# Side-chain swaps in a nanobody against a BON domain-containing protein

The target is a BON domain-containing protein from a Planctomycetales bacterium: MALSTDLKNASHPGQTSSTVDDIEREVEKRLHFSQHAGLRHITYRIDGGTVVLHGRVPSYYLKQLAQVKVTCVPGVECVENRIEVAVN

The starting nanobody, numbered sequentially like the target, is: EVQLQASGGGFVQPGGSLRLSCAASGSISSIYVMGWFRQAPGKEREFVSAIRTVGSPLSYYADSVKGRFTISRDNSKNTVYLQMNSLRAEDTATYYCAPIFGDGSDLDYDYWGQGTQVTVSS

Here is the predicted structure of the unmutated complex.
């Protein structure tokens, strides 16, 4: 799992104030607990209401699915999908 | 239990427009995103568009429809709409709407209602 935003938020688990803490937990759950193994290693950065997705997936479908699952998260205002589709 | 009803399909000529509706009923508080998919005979199901139904709207489009289709929602009616403009023969398909739930679970075929047929032909 990429640690870019996890490190910044791990020191404040359980605080009731920040929308960013809620967004990060929900994004992690939807990507990490996905039935689609290719999504479990997607990394992300959260800046206010913007989620930027990075990583490599084997298909365009998985790139689209990652964006749709993150779109589910209340408080997300914008998704920048920079996931690369890797051809082997 | 959630029920989705897709409607608004029909026959149009190339370049024409249609507006599809997807109405949700039942335990709708669990639905966070409603999406449109389509399937032509002999082809695999294809993602078309999705919109978040909880909080502020946030929409997403497949590249093949971007700029021609517009998704929107009316939360007071628990309905999403797909405005389809500049229709082409390759848009011919049965269109389905399906939910993505707040717990992250998605797109169980059991939640897919009957689709609505869109036929684009001269």
């Amino acid at each position: 799992m990429a640690l870019s935003t996890d490190l910044k938020n791990a020191s404040h688990p359980g605080q009731t104030s920040s929308t960013v803490d809620d967004i990060e937990r929900e994004v992690e759950k939807r990507l990490h607990f996905s039935q689609h193994a290719g999504l479990r290693h997607i990394t992300y950065r959260i800046d206010g209401g913007t989620v930027v997705l990075h990583g490599r997936v084997p298909s365009y479908y998985l790139k689209q699915l990652a964006q749709v699952k993150v779109t589910c998260v209340p408080g997300v205002e914008c998704v920048e999908n920079r996931i690369e589709v890797a051809v082997n | 239990e959630v029920q989705l009803q897709a409607s608004g399909g029909g026959f149009v000529q190339p370049g024409g427009s249609l507006r599809l509706s997807c109405a949700a009923s039942g335990s709708i508080s669990s639905i966070y995103v409603m999406g449109w998919f389509r399937q032509a005979p002999g082809k695999e199901r294809e993602f078309v568009s999705a919109i978040r139904t909880v909080g502020s709207p946030l929409s997403y489009y497949a590249d093949s429809v971007k700029g021609r289709f517009t998704i929107s929602r009316d939360n007071s009616k628990n309905t999403v709409y797909l405005q389809m403009n500049s229709l082409r023969a390759e848009d011919t398909a049965t269109y389905y709407c399906a939910p993505i739930f707040g717990d992250g679970s998605d797109l169980d075929y059991d939640y897919w209602g009957q689709g609505t047929q869109v036929t684009v032909s001269s």

All structures and binding outcomes here are computed predictions, not assay results.

## 1. Binder position 100

Glutamate in place of Ile100 may leave the binder about as potent as the starting design, which remains the running best. In CDR3, isoleucine packs against the target's Val68 and Cys72. Glutamate keeps Cys72 and forms a salt bridge with the target's Lys69, but the Val68 contact goes, as does the backbone hydrogen bond from binder Gly104 to Lys69. Gains and losses seem to cancel.

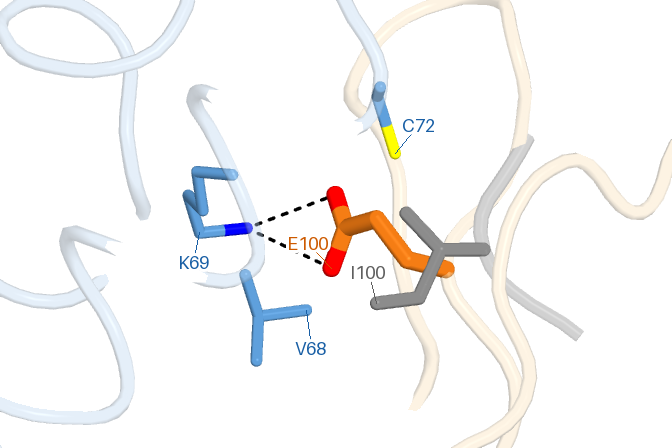
Glutamate (orange) in place of Ile100 (gray), with target Val68, Lys69 and Cys72 (blue). Each close-up shows one of several predicted models, with close polar atoms joined by dashes; the text goes by what most predictions agree on, which may be fewer bonds.

## 2. Binder position 52

Bottom line on proline in place of Arg52: greatly improved predicted binding, and a new running best. This CDR2 arginine lies against the target's Thr71 and hydrogen-bonds to its Val76 backbone; proline rests on its Cys72 instead. The pose shifts, bringing binder Phe47 onto target Leu65 and binder Phe101 onto target Arg30 and Lys69, while binder Ile100 and Gly104 lose contacts. A compact, rigid ring may let the nanobody settle better against the target's helix.

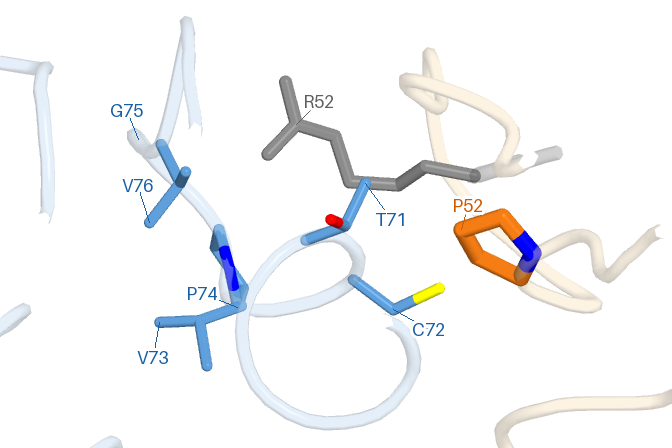
Proline in place of Arg52, with the target's Thr71 through Val76.

## 3. Binder position 102

Assuming the binder acquires glutamine in place of Gly102, the modelled complex will be far less stable. Glycine has no steady contact, whereas glutamine hydrogen-bonds to the target's Arg30 through both backbone and side chain. However, the pose shifts, and despite other new contacts, binder Phe101 leaves target Arg30 and Lys69, and binder Asp106 leaves target Ser34. The rearrangement may cost more than the bonds repay.

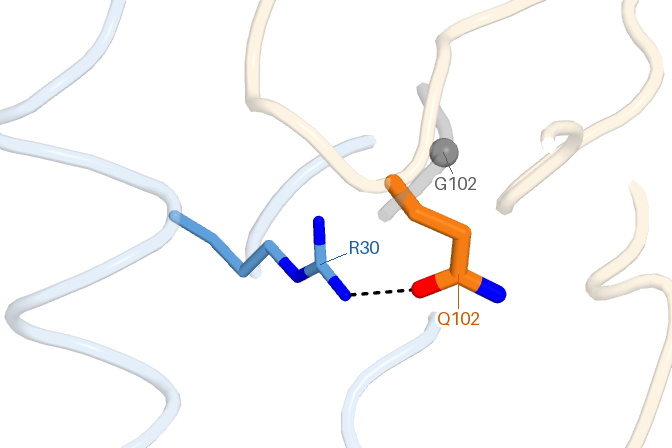
Glutamine in place of Gly102, with the target's Arg30.

## 4. Binder positions 55, 56 and 102

In the variant with serine in place of Gly55, glycine in place of Ser56 and glutamine in place of Gly102, the binder's predicted hold is stronger, and all three swaps carry forward. Gln102 again bonds to the target's Arg30, and the same Phe101 and Asp106 contacts disappear. This time the pose holds, and binder Tyr32 gains packing on target Arg30 and Cys72 and a hydrogen bond to the Lys69 backbone.

Neither CDR2 position makes a steady contact before or after, yet this pair of swaps is all that separates the variant from the previous one. Moving the flexible glycine may let the loop adopt a shape in which Gln102 pays off.

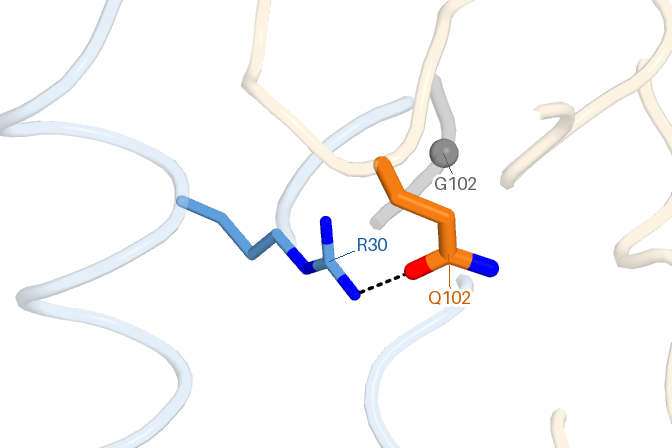
Glutamine in place of Gly102 in the three-swap variant, with the target's Arg30.

## 5. Binder position 32

The variant with histidine in place of Tyr32 is one to drop: it is predicted to bind far worse. In CDR1, tyrosine packs on the target's Arg30 and Cys72 and hydrogen-bonds to its backbone at Lys69 and Cys72. Histidine only grazes Arg30, probably lacking the reach of tyrosine's ring and hydroxyl. Binder Pro57 also loses its seat on target Cys72, Val73 and Pro74.

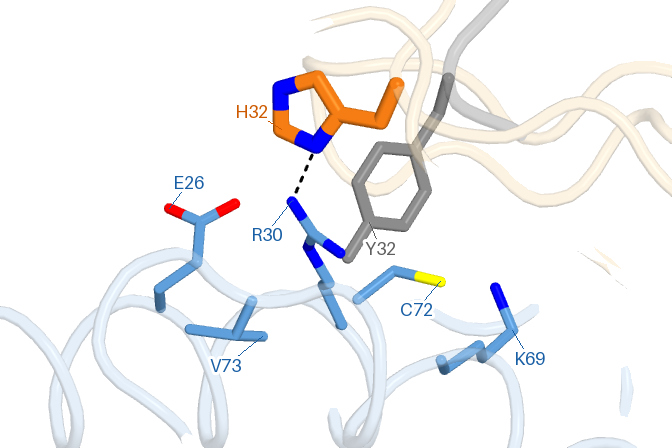
Histidine in place of Tyr32, with target Arg30, Lys69 and Cys72.

## 6. Binder positions 57, 58 and 104

Valine in place of Pro57, arginine in place of Leu58 and tyrosine in place of Gly104 may render the binder far less potent than the running best. Valine loses the target's Val73, while arginine gives up its Thr71 and bonds to its Glu77 backbone. Tyrosine, where glycine made only glancing contact, reaches target Glu26, Lys29, Arg30 and Phe33, but binder Gln102 loses its side-chain bond to Arg30. No single swap can be blamed.

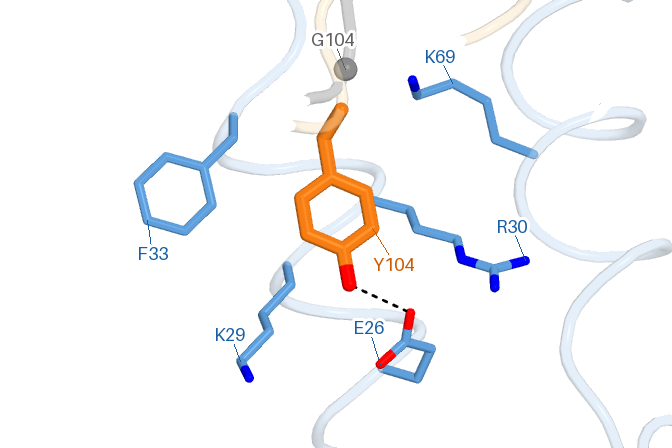
Tyrosine in place of Gly104, with target Glu26, Lys29, Arg30 and Phe33.

## 7. Binder position 109

Bottom line on glutamate in place of Tyr109: predicted binding is essentially unaffected, and the running best stays. Neither side chain at this CDR3 position steadily touches the target, which probably explains why so different a chemistry matters so little.

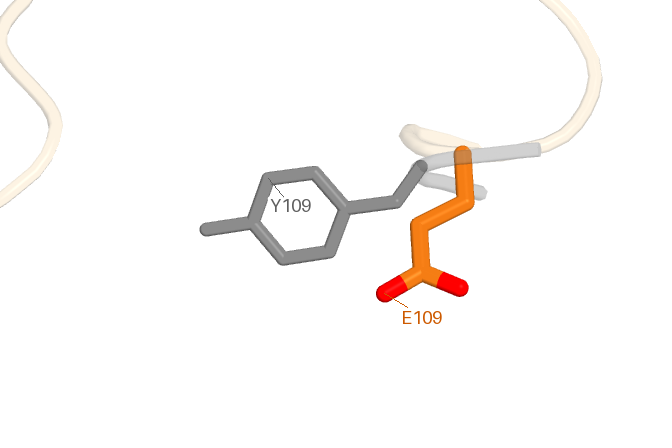
Glutamate in place of Tyr109, with no target residue close enough to be drawn.

## 8. Binder positions 52, 57 and 58

Assuming the binder acquires arginine in place of Pro52, threonine in place of Pro57 and tyrosine in place of Leu58, the complex is expected to be much less stable. Both prolines' contacts with the target's Cys72 vanish, along with position 57's hold on Val73 and Pro74. Tyrosine keeps target Thr71 but not Glu77. The pose shifts, and binder Phe47 leaves target Tyr61 and Leu65. Together, the swaps seem to dismantle CDR2's close nonpolar fit.

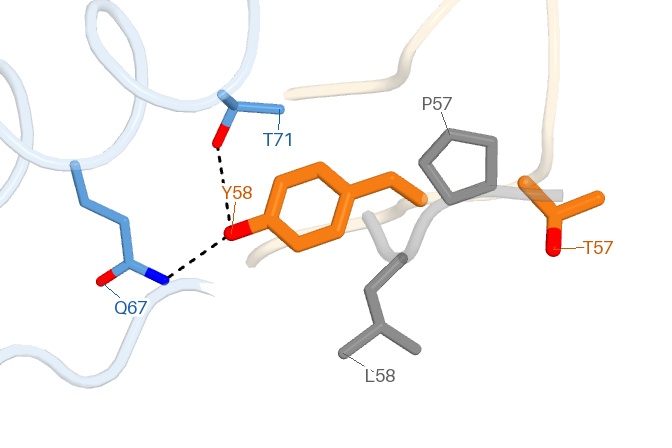
Tyrosine in place of Leu58 and threonine in place of Pro57, with the old binder laid onto the new pose beside target Gln67 and Thr71.

## 9. Binder position 57

In the variant with isoleucine in place of Pro57, the binder's computed hold is much weaker. Isoleucine still touches the target's Cys72 and Pro74 but misses Val73. Farther away, binder Tyr32 loses its bond to the target's Lys69 backbone, and binder Gln102 stops bonding to target Arg30. Both side chains are nonpolar, so proline's shape and backbone restraint are probably what count.

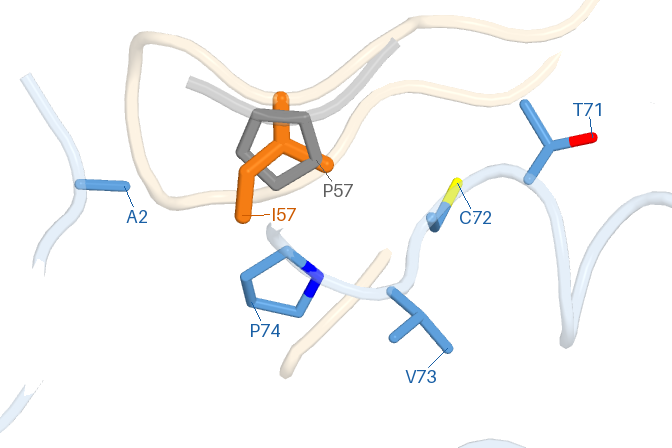
Isoleucine in place of Pro57, with target Cys72, Val73 and Pro74.

## 10. Binder positions 32, 101 and 103

The variant with serine in place of Tyr32, histidine in place of Phe101 and glutamate in place of Asp103 is a drop, with far worse predicted binding. Serine merely brushes the target's Arg30, histidine packs on it more than phenylalanine did, and glutamate loses aspartate's faint contact with target Phe33. The pose shifts, costing contacts at binder Phe37, Ala50 and Pro52. Losing tyrosine is a plausible cause, though it is not isolated here.

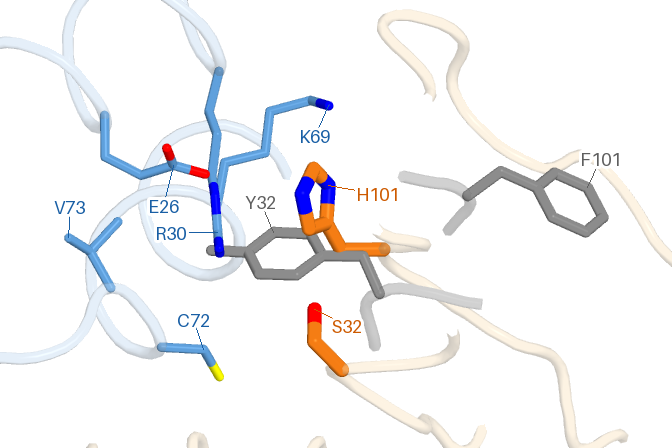
Serine in place of Tyr32 and histidine in place of Phe101, with target Arg30, Lys69 and Cys72.

## 11. Binder positions 33, 52 and 105

Leucine in place of Val33, valine in place of Pro52 and leucine in place of Ser105 may render the binder far less potent. Val33 and Pro52 both rest on the target's Cys72, while Ser105 skims its Gln35. Crowding around Cys72 is conceivable, but the variant has no reliably predicted pose, so contacts cannot explain the result.

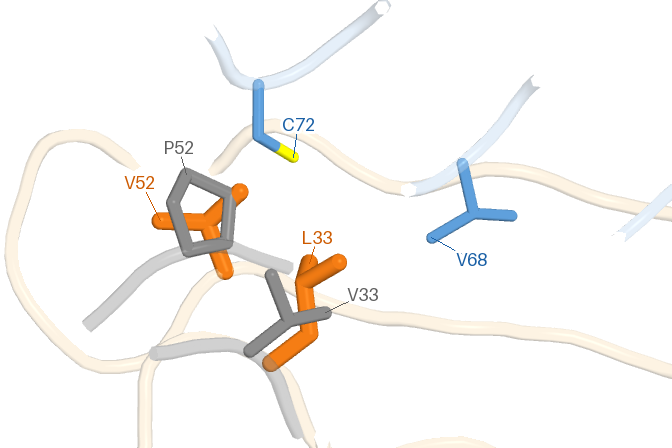
Leucine in place of Val33 and valine in place of Pro52, with target Val68 and Cys72.

## 12. Binder positions 32, 58 and 100

Bottom line on histidine in place of Tyr32, methionine in place of Leu58 and valine in place of Ile100: much poorer predicted binding. Histidine bonds to the target's Arg30 but lacks tyrosine's links to Lys69 and Cys72. Methionine adds target Val76, and valine only grazes target Lys69. Binder Gln102 trades its Arg30 bonds for a backbone bond to target Lys29. If the other swaps help at all, they do not rescue the histidine.

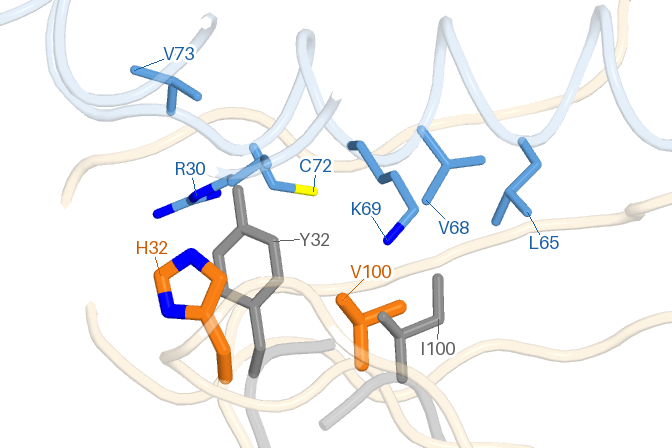
Histidine in place of Tyr32 and valine in place of Ile100, with target Arg30, Lys69 and Cys72.

## 13. Binder position 106

Assuming the binder acquires leucine in place of Asp106, the modelled complex will be more stable, making this the running best. The CDR3 aspartate hydrogen-bonds to the target's Gln35, whereas leucine just brushes its Tyr61. Binder Tyr32 gains packing on target Lys69. Direct contacts explain little, but removing a charge from a partly nonpolar setting may lower the cost of shedding water.

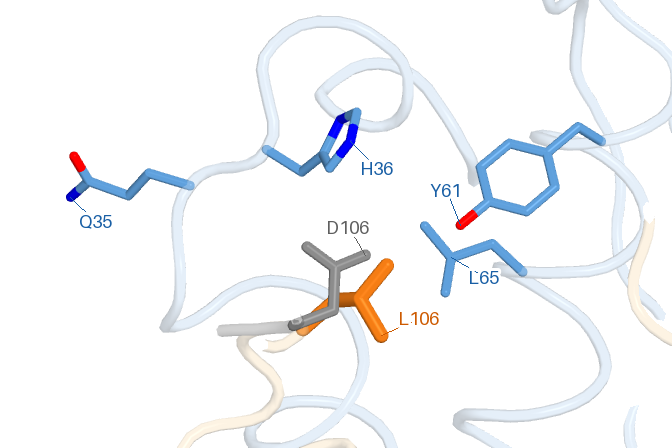
Leucine in place of Asp106, with target Gln35, His36, Tyr61 and Leu65.

## 14. Binder position 104

In the variant with aspartate in place of Gly104, the binder's predicted hold is far weaker. In the running best, glycine's backbone hydrogen-bonds to the target's Lys69. Aspartate makes a salt bridge there, bonds to target Ser34 and packs against His36 and Leu65. Yet binder Tyr32 loses its packing on target Lys69 and Cys72 and its bond to the Val73 backbone. The new contacts apparently displace more valuable ones.

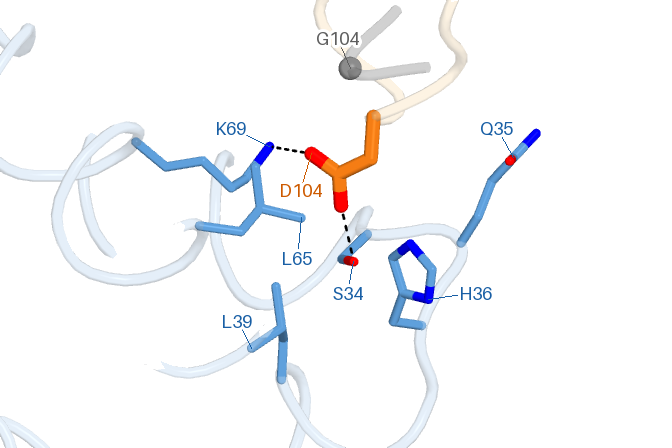
Aspartate in place of Gly104, with the old binder laid onto the new pose beside target Ser34, His36, Leu65 and Lys69.

## 15. Binder position 104

The variant with serine in place of Gly104 is a drop, expected to bind far worse. Serine only skims the target's Gln35 and Lys69, the backbone bond to Lys69 goes, and binder Tyr32 stops packing there. Since even a small, neutral side chain hurts, the loop probably needs glycine's backbone freedom or lack of bulk.

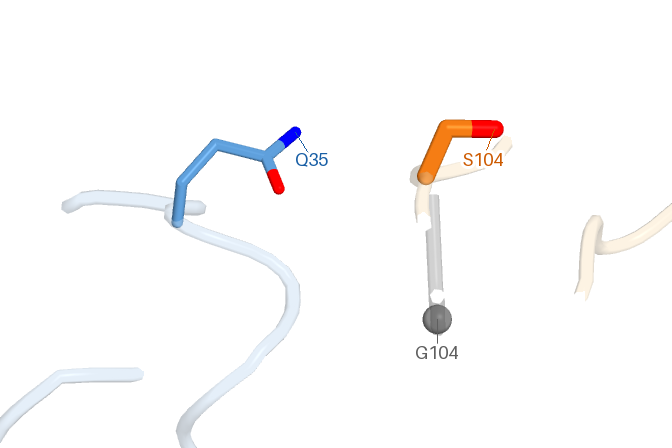
Serine in place of Gly104, with the old binder laid onto the new pose beside target Gln35.

## 16. Binder position 100

Leucine in place of Ile100 may render the binder less potent than the running best. Isoleucine now only lightly touches the target's Leu65, Val68 and Lys69, and leucine grazes the last two. Binder Tyr32 gains a bond to the target's Cys72 backbone but stops packing on Lys69, and binder Arg45 leaves target Tyr61. The two side chains are isomers, which points to shape as the cause.

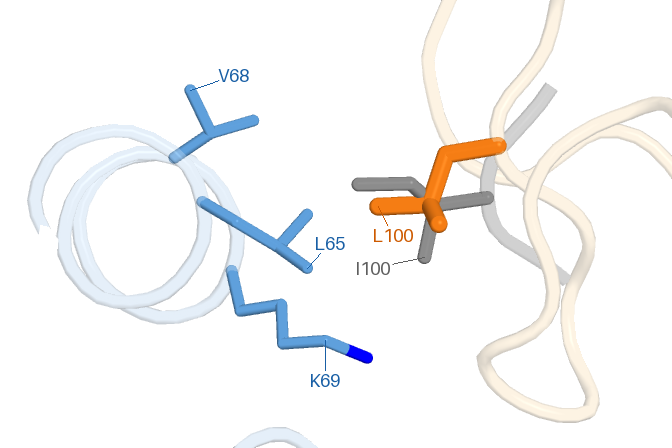
Leucine in place of Ile100, with target Leu65, Val68 and Lys69.

## 17. Binder positions 32, 59 and 105

Bottom line on leucine in place of Tyr32, asparagine in place of Ser59 and isoleucine in place of Ser105: far poorer predicted binding. Leucine keeps only the target's Arg30 and has no hydroxyl to bond with the target's backbone. Positions 59 and 105 stay marginal, near target Thr71 and Ser34 respectively. Binder Pro57 and Gln102 also lose contacts. Tyrosine's removal is the likeliest cause, though the other swaps may contribute.

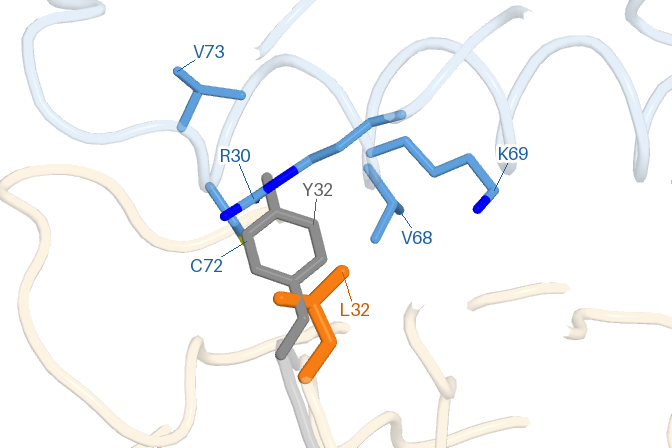
Leucine in place of Tyr32, with target Arg30, Lys69, Cys72 and Val73.

## 18. Binder position 100

Assuming the binder acquires histidine in place of Ile100, the predicted complex will be far less stable. Histidine grazes the same target residues, Leu65, Val68 and Lys69. Despite some new packing elsewhere, binder Tyr32 loses its Lys69 contact and its bonds to the target's backbone. The polar ring may disturb the arrangement that supports this tyrosine.

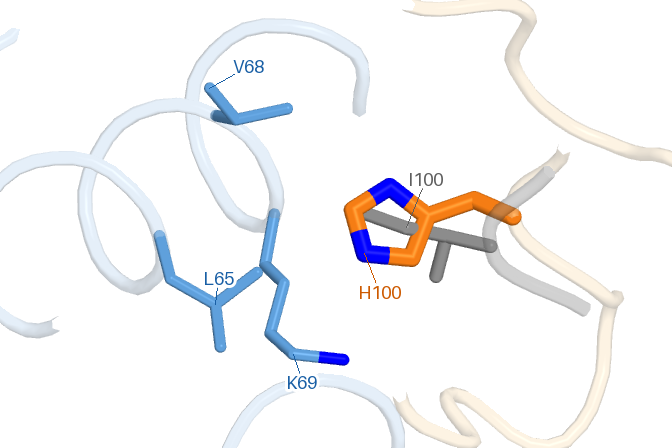
Histidine in place of Ile100, with target Leu65, Val68 and Lys69.

## 19. Binder position 100

In the variant with phenylalanine in place of Ile100, the binder's modelled hold is weaker. The ring packs more fully against the target's Leu65, Val68 and Lys69, but binder Tyr32 loses its packing on Lys69 and Cys72 and its bond to the Lys69 backbone. In this pose, position 100 seems to matter more for accommodating Tyr32 than for its own contacts.

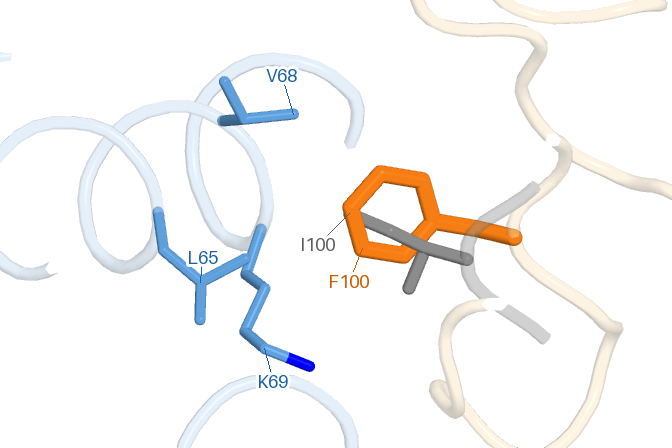
Phenylalanine in place of Ile100, with target Leu65, Val68 and Lys69.

## The resulting design

The overall best is variant 13: EVQLQASGGGFVQPGGSLRLSCAASGSISSIYVMGWFRQAPGKEREFVSAIPTVSGPLSYYADSVKGRFTISRDNSKNTVYLQMNSLRAEDTATYYCAPIFQDGSLLDYDYWGQGTQVTVSS

It carries Pro52, Ser55, Gly56, Gln102 and Leu106, has a confidently modelled interface, and is predicted to bind far better than the starting nanobody.

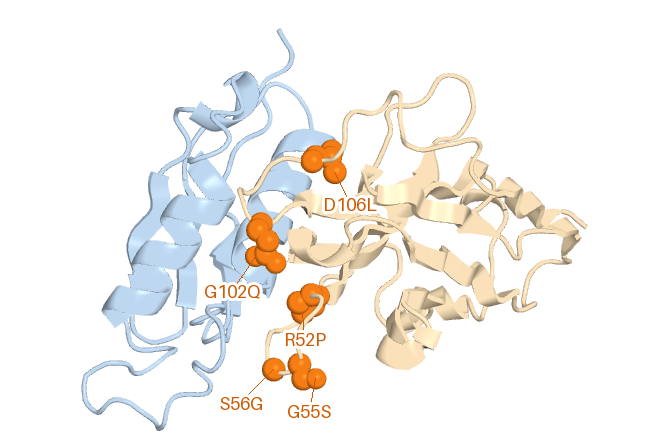
The final complex, with the target pale blue, the binder pale orange and side chains that differ from the start as orange spheres.

## What this target wants from a binder

The predictions favor close, largely nonpolar coverage of the target's helix from Tyr61 to Cys72 and the loop after it. Binder Val33, Pro52 and Pro57 gather around target Cys72, and binder Leu58 lies on target Thr71 and Glu77. The framework's Phe37, Arg45, Phe47 and Tyr60, none of them varied, cover target Tyr61 through Val68.

They also favor tyrosine at binder position 32, packing on target Arg30, Lys69 and Cys72 while bonding to the target's backbone. In CDR3, they prefer isoleucine at 100, glycine at 104 and leucine over aspartate at 106. Glutamine at 102 bonds to target Arg30, but is favored only alongside the binder's Ser55 and Gly56.

The swaps to avoid, on these predictions, replace Tyr32, disturb the CDR2 prolines or put a side chain at 104. An added salt bridge or fuller packing is a poor bargain when it pulls Tyr32 away from the target.